The target is a putative host cell surface-exposed lipoprotein from Actinomycetes that contains an Ltp-like HTH region domain.

Target sequence: MGRPPPGDVHTLLDDIGAEESEADKVPIEWQNALTKADRYANRQHMSQARLYRQLTSDVGEGFTEEAAQYAIENVNADWNANALVKARNYQERQAMSVDRIYRQLTSEHGEGFTPEQAQYAIDNL

Starting nanobody, numbered sequentially along its chain: DVQLQASGGGSVQAGGSLRLSCVASQNVISKRIAGWYRQVPGSQRERVALIVGDGTIYAGSVEGRFTISRDNAKNSIYLQMNNLKPEDSAVYYCRALAGRSYWGQGTQVTVSS

All structures and outcomes here come from comparing computer predictions of the interface, and none has been measured.

## Trial 1: Proline in CDR3

What happens when the binder changes from A to P at position 98? Predicted binding is greatly reduced, so the starting sequence remains the working design. Binder A98 only grazes target Q69, yet the proline variant cannot be placed reliably on the target. Proline restricts the backbone and removes its amide hydrogen, so it may distort the loop beside binder L97, which contacts target E66 and Q69.

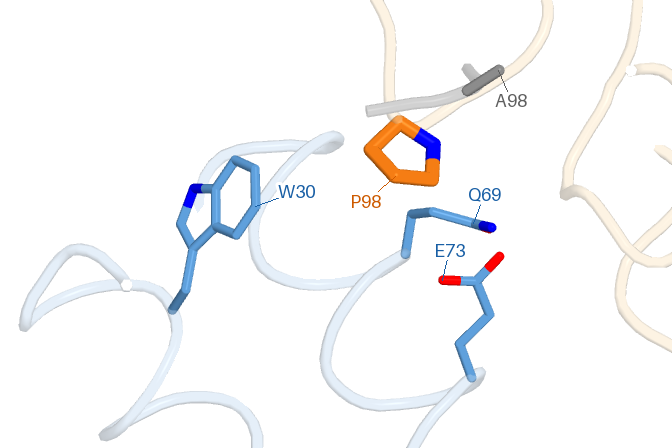
A to P at position 98 near target W30, Q69 and E73, with the old side chain gray, the new one orange and target residues blue. Throughout, dashed lines are the polar contacts of just the one model drawn; a bond that most other predictions lack is treated as absent in the text.

## Trial 2: Larger side chains in CDR1 and CDR2

How does the binder fare with I to F at position 33, V to L at position 52 and D to E at position 54? It comes out ahead in the prediction, and all three edits enter the working design.

Binder F33 keeps isoleucine's contacts with target Y52 and Q69 and also reaches I72. Binder L52 still lies against target Q48 and Y52, but trades I72 for A49. The longer binder E54 keeps the backbone hydrogen bond to target Q48, while meeting W79 and hydrogen bonding to Q117. Elsewhere, binder G53 gains a backbone hydrogen bond to target Q48, and binder Y58 stops resting against target E108. Extra reach with similar chemistry plausibly improves the fit, though no single edit can take the credit.

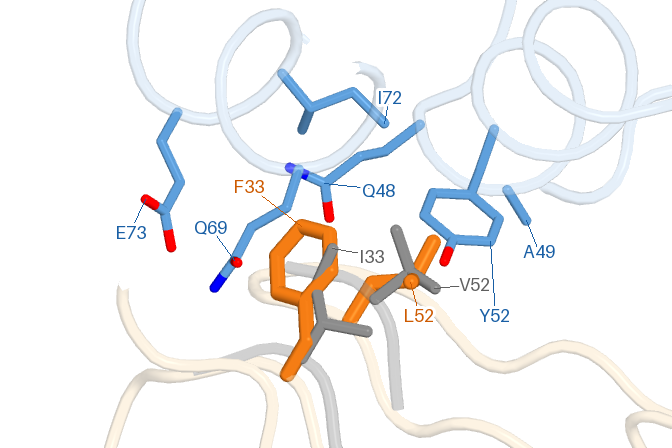
I to F at position 33 and V to L at position 52, with target Q48, A49, Y52, Q69, I72 and E73.

## Trial 3: A methyl group at position 55

What does G to A at position 55 do? The modelled interaction gets weaker, and glycine stays. Both residues brush target Q48 and T114, and alanine adds a faint contact with A49. However, binder G53 and E54 lose their backbone hydrogen bonds to target Q48, and binder L52 parts from target A49. Even a methyl group seems able to shift this CDR2 turn.

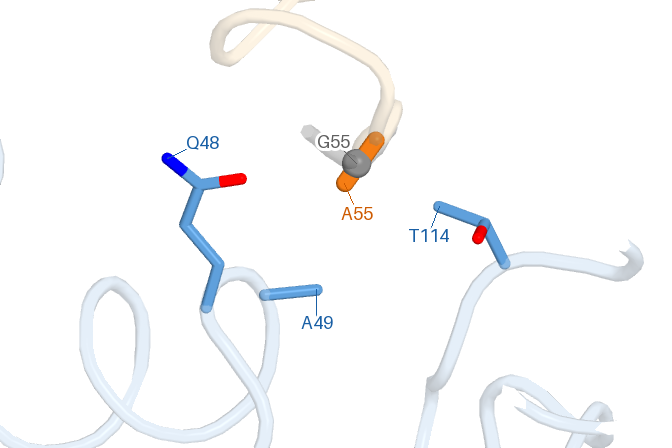
G to A at position 55, beside target Q48, A49 and T114.

## Trial 4: A charge at position 52

What follows from L to E at position 52? The variant falls far behind in the prediction and is dropped. Binder L52 nestles against target Q48, A49 and Y52, whereas the glutamate version finds no dependable docking position. This patch probably calls for a nonpolar side chain, since burying a carboxylate without a compensating partner is costly.

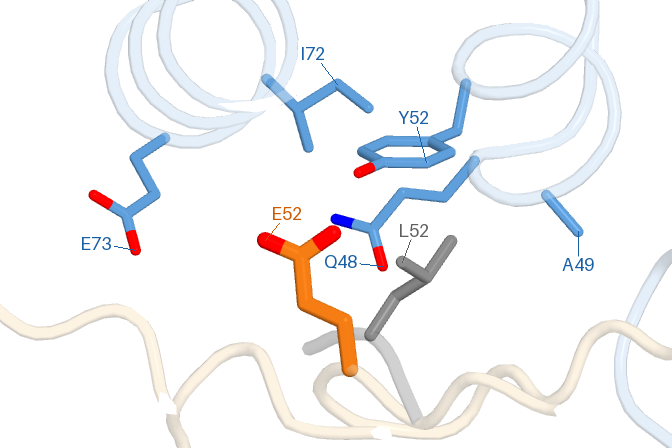
L to E at position 52, overlaid on the earlier design's pose, with target Q48, A49, Y52, I72 and E73.

## Trial 5: An aromatic ring at position 32

How does R to F at position 32 affect the design? Predicted binding is essentially unchanged, and the working design keeps arginine. Binder R32 forms a salt bridge with target E73, while phenylalanine makes no lasting contact. The salt bridge therefore looks dispensable, perhaps because water competes well for exposed charges.

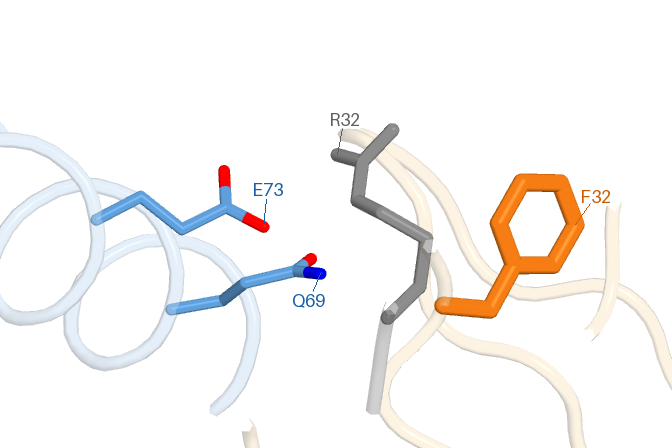
R to F at position 32, near target Q69 and E73.

## Trial 6: Edits across CDR1 and CDR3

What comes of combining R to Q at position 32, G to L at position 99 and S to H at position 101? The combination underperforms in silico and is set aside. The salt bridge from binder R32 to target E73 disappears, as does the backbone hydrogen bond from binder G99 to target Q69. Binder H101 only skims target E66, where serine makes a hydrogen bond. Unedited binder L97 also loses its contacts with target E65 and E66 and its backbone bond to Q69. Given trial 5, a disturbed CDR3 is the likelier cause, although these edits are not separated.

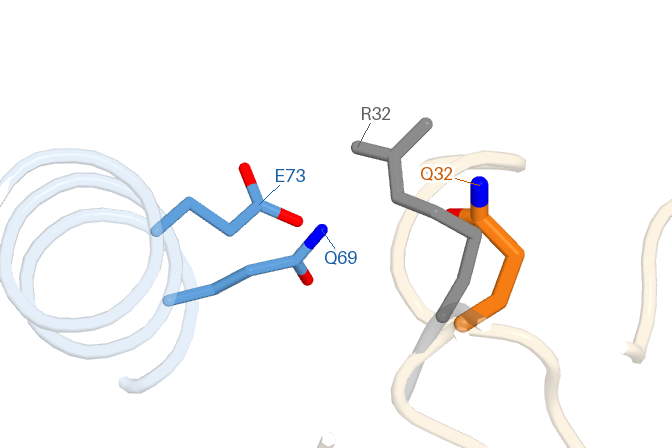
R to Q at position 32, near target Q69 and E73.

## Trial 7: Rings in CDR2 and CDR3

What about E to Y at position 54, L to H at position 97 and G to W at position 99? Together they are expected to hurt badly, and none is kept. In the working design, binder E54 engages target Q48, W79 and Q117, binder L97 lies across target E65, E66 and Q69, and binder G99 makes a backbone bond to target Q69. The variant yields no trustworthy complex. Its rings may crowd the interface, but the blame cannot be assigned to any one of them.

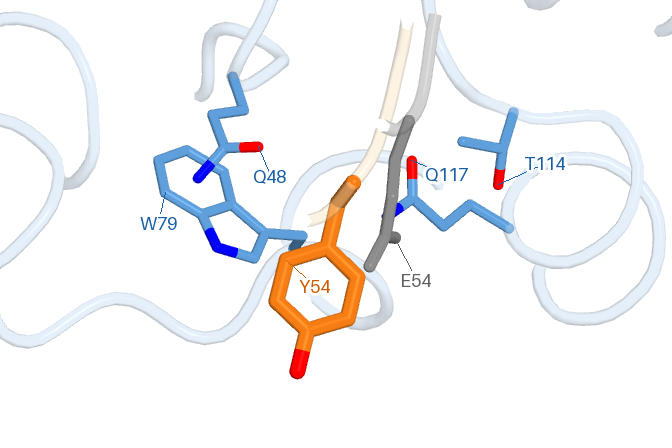
E to Y at position 54, with target Q48, W79, T114 and Q117.

## Trial 8: Redistributing bulk

How do L to S at position 50, G to I at position 55 and L to V at position 97 play out? The modelled interaction gets much weaker, so the working design stands. No convincing arrangement emerges for the variant. It shortens the binder leucines that cover target Y52 and the E65, E66 and Q69 patch, and puts a branched side chain into the CDR2 turn. Both lost packing and a strained turn could contribute.

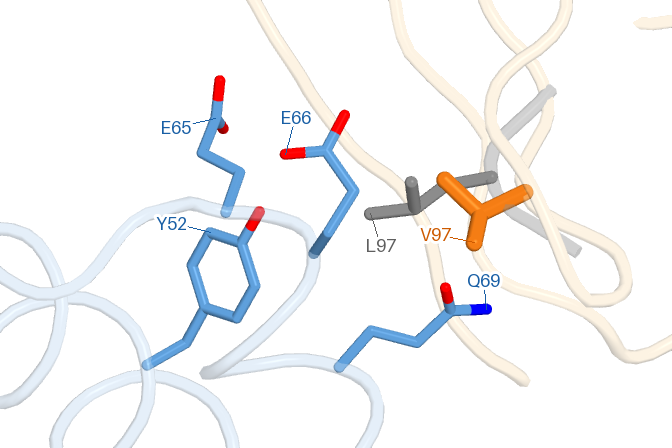
L to V at position 97, overlaid on the earlier design's pose, with target Y52, E65, E66 and Q69.

## Trial 9: A hydroxyl at position 97

What is the effect of L to S at position 97? Predicted binding is reduced, and leucine stays. Binder S97 hydrogen bonds to target Q69 and E73 and still touches Q69, but gives up leucine's packing against E65 and E66. Target E66 also loses its salt bridge with binder R95 and its hydrogen bond with binder S101, while target E73 loses its salt bridge with binder R32. Gains elsewhere, including a hydrogen bond from binder R95 to target Q69, do not make up the difference. Leucine's bulk may hold CDR3 where its polar neighbors can reach their partners.

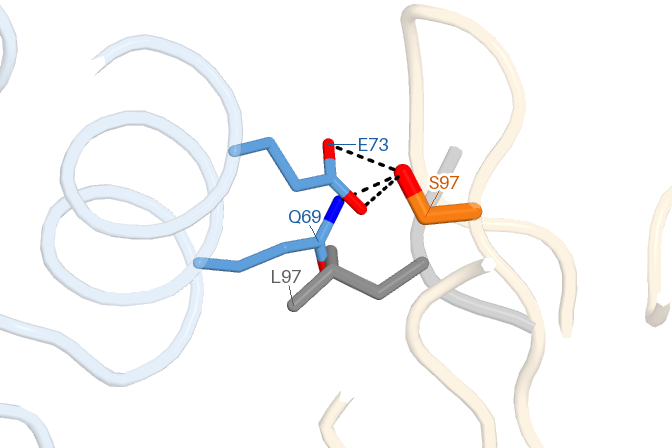
L to S at position 97, with the old binder overlaid on the new pose beside target Q69 and E73.

## Trial 10: Around target Y52

Where do F to I at position 33, L to Y at position 52 and I to V at position 57 leave the binder? It lands far behind in the prediction, and the edits are discarded. All three original side chains touch target Y52, and their replacements leave the binder without a well-defined placement. Isoleucine at 33 is tolerated in the starting design, so suspicion falls more on the bulky tyrosine or the shortened valine, though neither is tested alone.

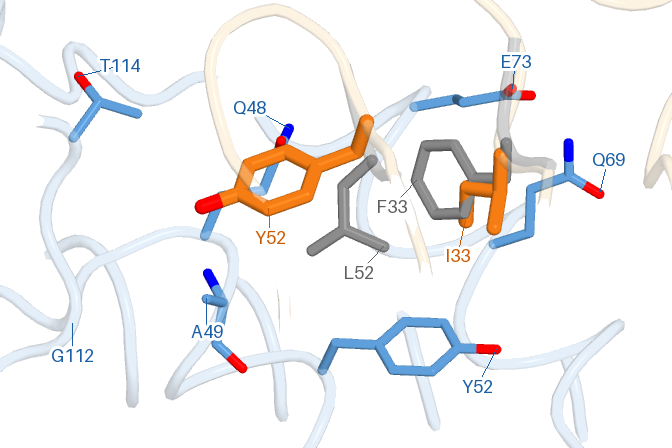
F to I at position 33 and L to Y at position 52, overlaid on the earlier design's pose, with target residues including Q48, A49, Y52 and Q69.

## Trial 11: Leucine in CDR1

What does F to L at position 33 change? The two designs come out about level in the prediction, and phenylalanine is retained. Binder L33 touches target Y52 and Q69 but falls short of I72. Binder L52 also loses contact with target Y52, and binder S101 loses its bond to target E66. Position 33 appears to accept a sizeable hydrophobic side chain with or without a ring.

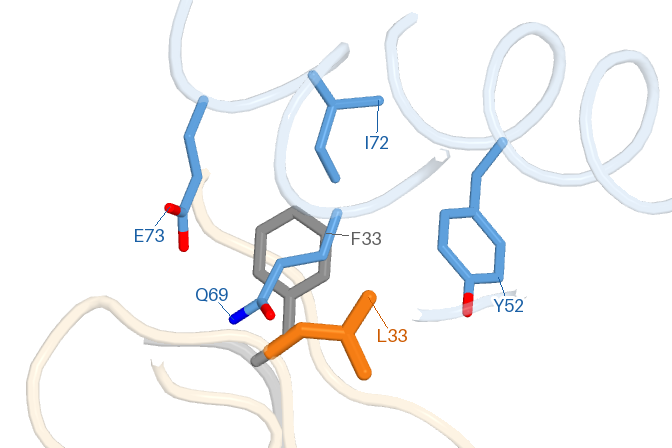
F to L at position 33, with target Y52, Q69, I72 and E73.

## Trial 12: Methionine in CDR2

How does L to M at position 50 compare? It outperforms the working design in silico and is carried forward. Both side chains rest against target Y52. Elsewhere, binder R32 gains packing against target E73, while binder E54 loses it against target W79. These contacts do not clearly explain the gain, although flexible, unbranched methionine may fit the tyrosine ring more closely.

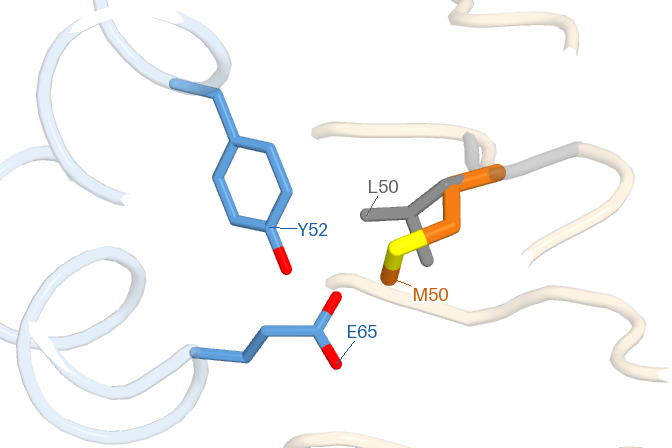
L to M at position 50, beside target Y52 and E65.

## Trial 13: Position 55 in a new background

With binder M50 in place, what does G to A at position 55 do? This time predicted binding is about the same, and the working design keeps glycine. Alanine again adds a glancing contact with target A49 to those with Q48 and T114. Binder E54 loses its backbone bond to target Q48, binder L52 leaves target Q48 and A49, and binder E63 approaches the like-charged target E108. The contacts do not explain why the outcome differs from trial 3, but alanine offers no predicted advantage in either background.

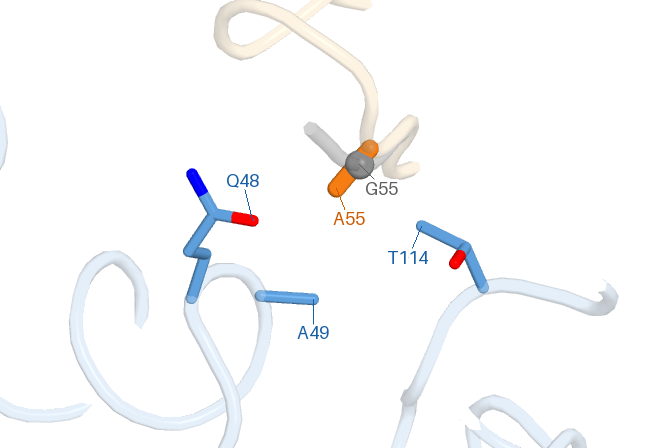
G to A at position 55, with target Q48, A49 and T114.

## Trial 14: Glutamine in CDR3

What happens with A to Q at position 98? The edit is expected to hurt severely and is left out. Like alanine, glutamine makes only slight contact with target Q69. The losses lie elsewhere: binder R32 separates from target E73, and binder L52 from target Q48. These hardly account for so large a drop. Together with the proline result, it suggests that the loop depends on a small residue with an ordinary backbone here.

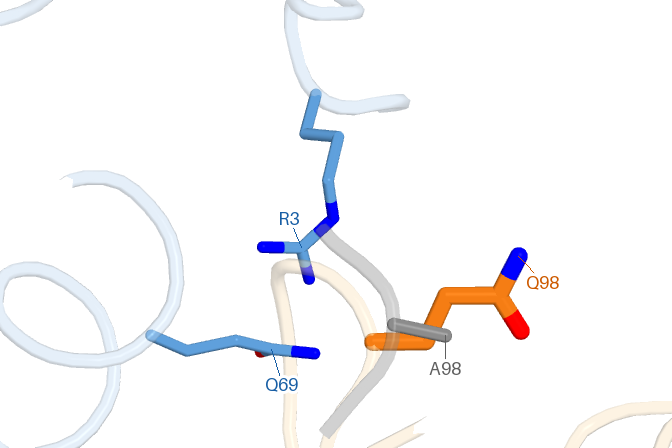
A to Q at position 98, near target R3 and Q69.

## Trial 15: Two threonines and a leucine

How does the design respond to M to T at position 50, G to T at position 55 and G to L at position 99? It underperforms by a wide margin in silico, and all three edits are dropped. The variant has no reliable position on the target. It removes the methionine that meets target Y52 and replaces the glycines near target Q48 and Q69, so poorer packing, stiffer loops or both may be responsible.

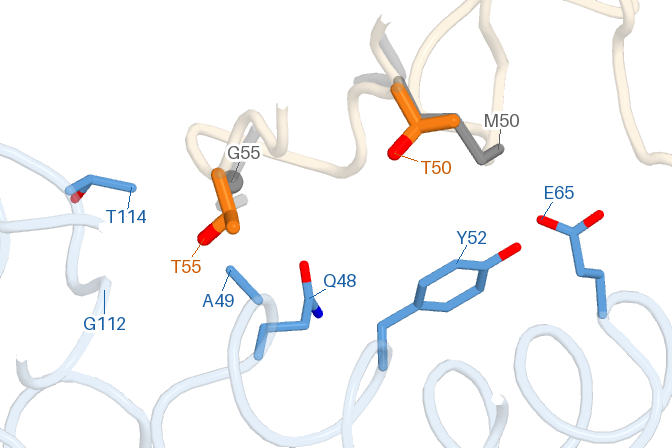
G to T at position 55 and M to T at position 50, overlaid on the earlier design's pose, with target residues including Q48, Y52, E65 and T114.

## Trial 16: Threonine at position 52

What results from L to T at position 52? The modelled interaction becomes far weaker, so leucine remains. Its contacts with target Q48, A49 and Y52 give way to an uncertain placement of the whole binder. Threonine is shaped much like the starting valine but carries a hydroxyl, which suggests, as glutamate does, that this spot tolerates polarity poorly.

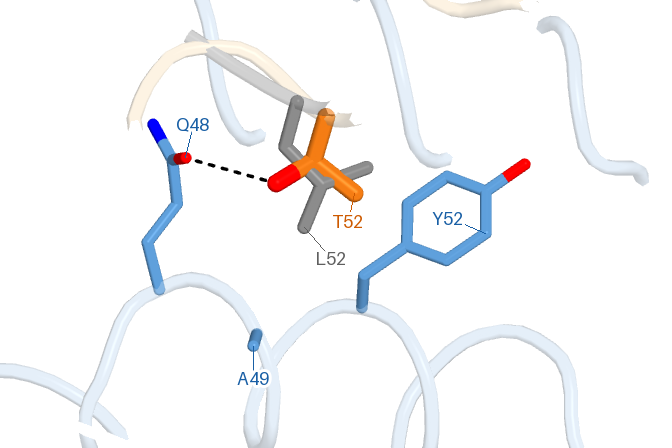
L to T at position 52, beside target Q48, A49 and Y52.

## Trial 17: Phenylalanine at position 57

How does I to F at position 57 fare? Predicted binding is sharply reduced, and isoleucine stays. Binder I57 fits against target A49, Y52 and R53, but no credible complex emerges with phenylalanine. Both residues are hydrophobic, so shape is the likely issue, with the broad ring unable to fit where isoleucine does.

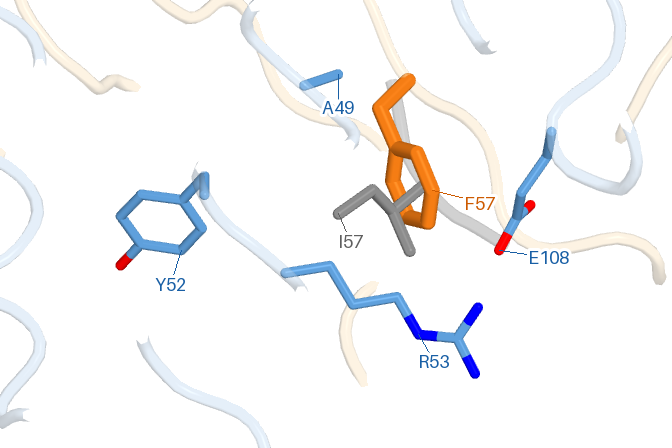
I to F at position 57, with target A49, Y52, R53 and E108.

## Trial 18: Serine in the CDR2 turn

What does G to S at position 53 do? Predicted binding is improved, and serine joins the working design. Binder S53 keeps glycine's backbone hydrogen bond to target Q48 and adds a side-chain bond to the same residue. Binder E54 regains contact with target W79 and gains a backbone bond to Q117, while binder R32 loses packing against target E73 but keeps its salt bridge. A small hydroxyl suits glutamine's amide and may steady the turn.

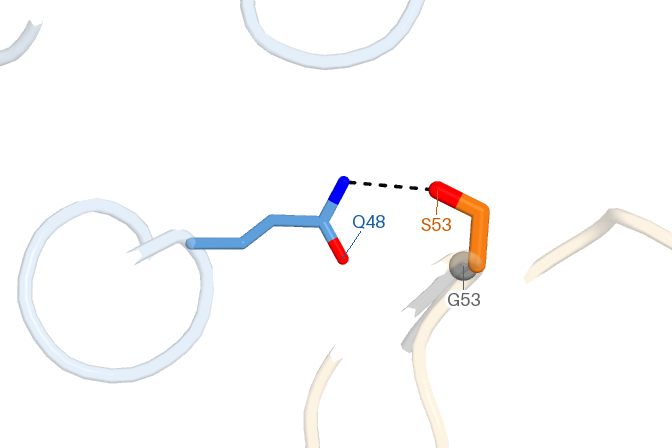
G to S at position 53, beside target Q48.

## What this target wants

The best design overall comes out far ahead of the start in the prediction. It carries I to F at position 33, L to M at position 50, V to L at position 52, G to S at position 53 and D to E at position 54.

Final sequence: DVQLQASGGGSVQAGGSLRLSCVASQNVISKRFAGWYRQVPGSQRERVAMILSEGTIYAGSVEGRFTISRDNAKNSIYLQMNNLKPEDSAVYYCRALAGRSYWGQGTQVTVSS

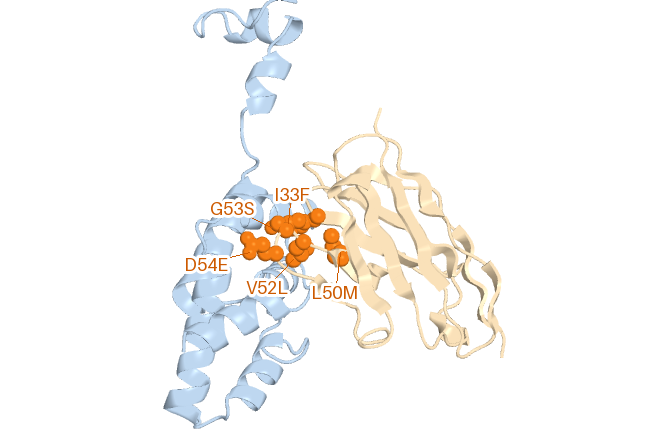
The whole final complex, with the target pale blue, the binder pale orange and side chains that differ from the start as orange spheres.

The predictions favor a closely fitted hydrophobic cluster around target Y52, made of binder M50, L52 and I57, with phenylalanine or leucine at 33. Beside it, they favor a CDR2 turn of S53, E54 and G55 that hydrogen bonds to target Q48 and reaches W79 and Q117.

At the target's E65, E66 and Q69 patch, they favor leucine at binder position 97 and alanine at 98. Binder Y37, R47, R95, G99 and S101 supply the hydrogen bonds and salt bridges there, although none is tested alone. The salt bridge from binder R32 appears optional.

The predictions argue against polar side chains at binder positions 52 and 97, a phenyl ring at 57, and proline or glutamine at 98. Small polar residues at 50 and bulky ones at 55 or 99 also look risky, though that evidence comes only from combined edits.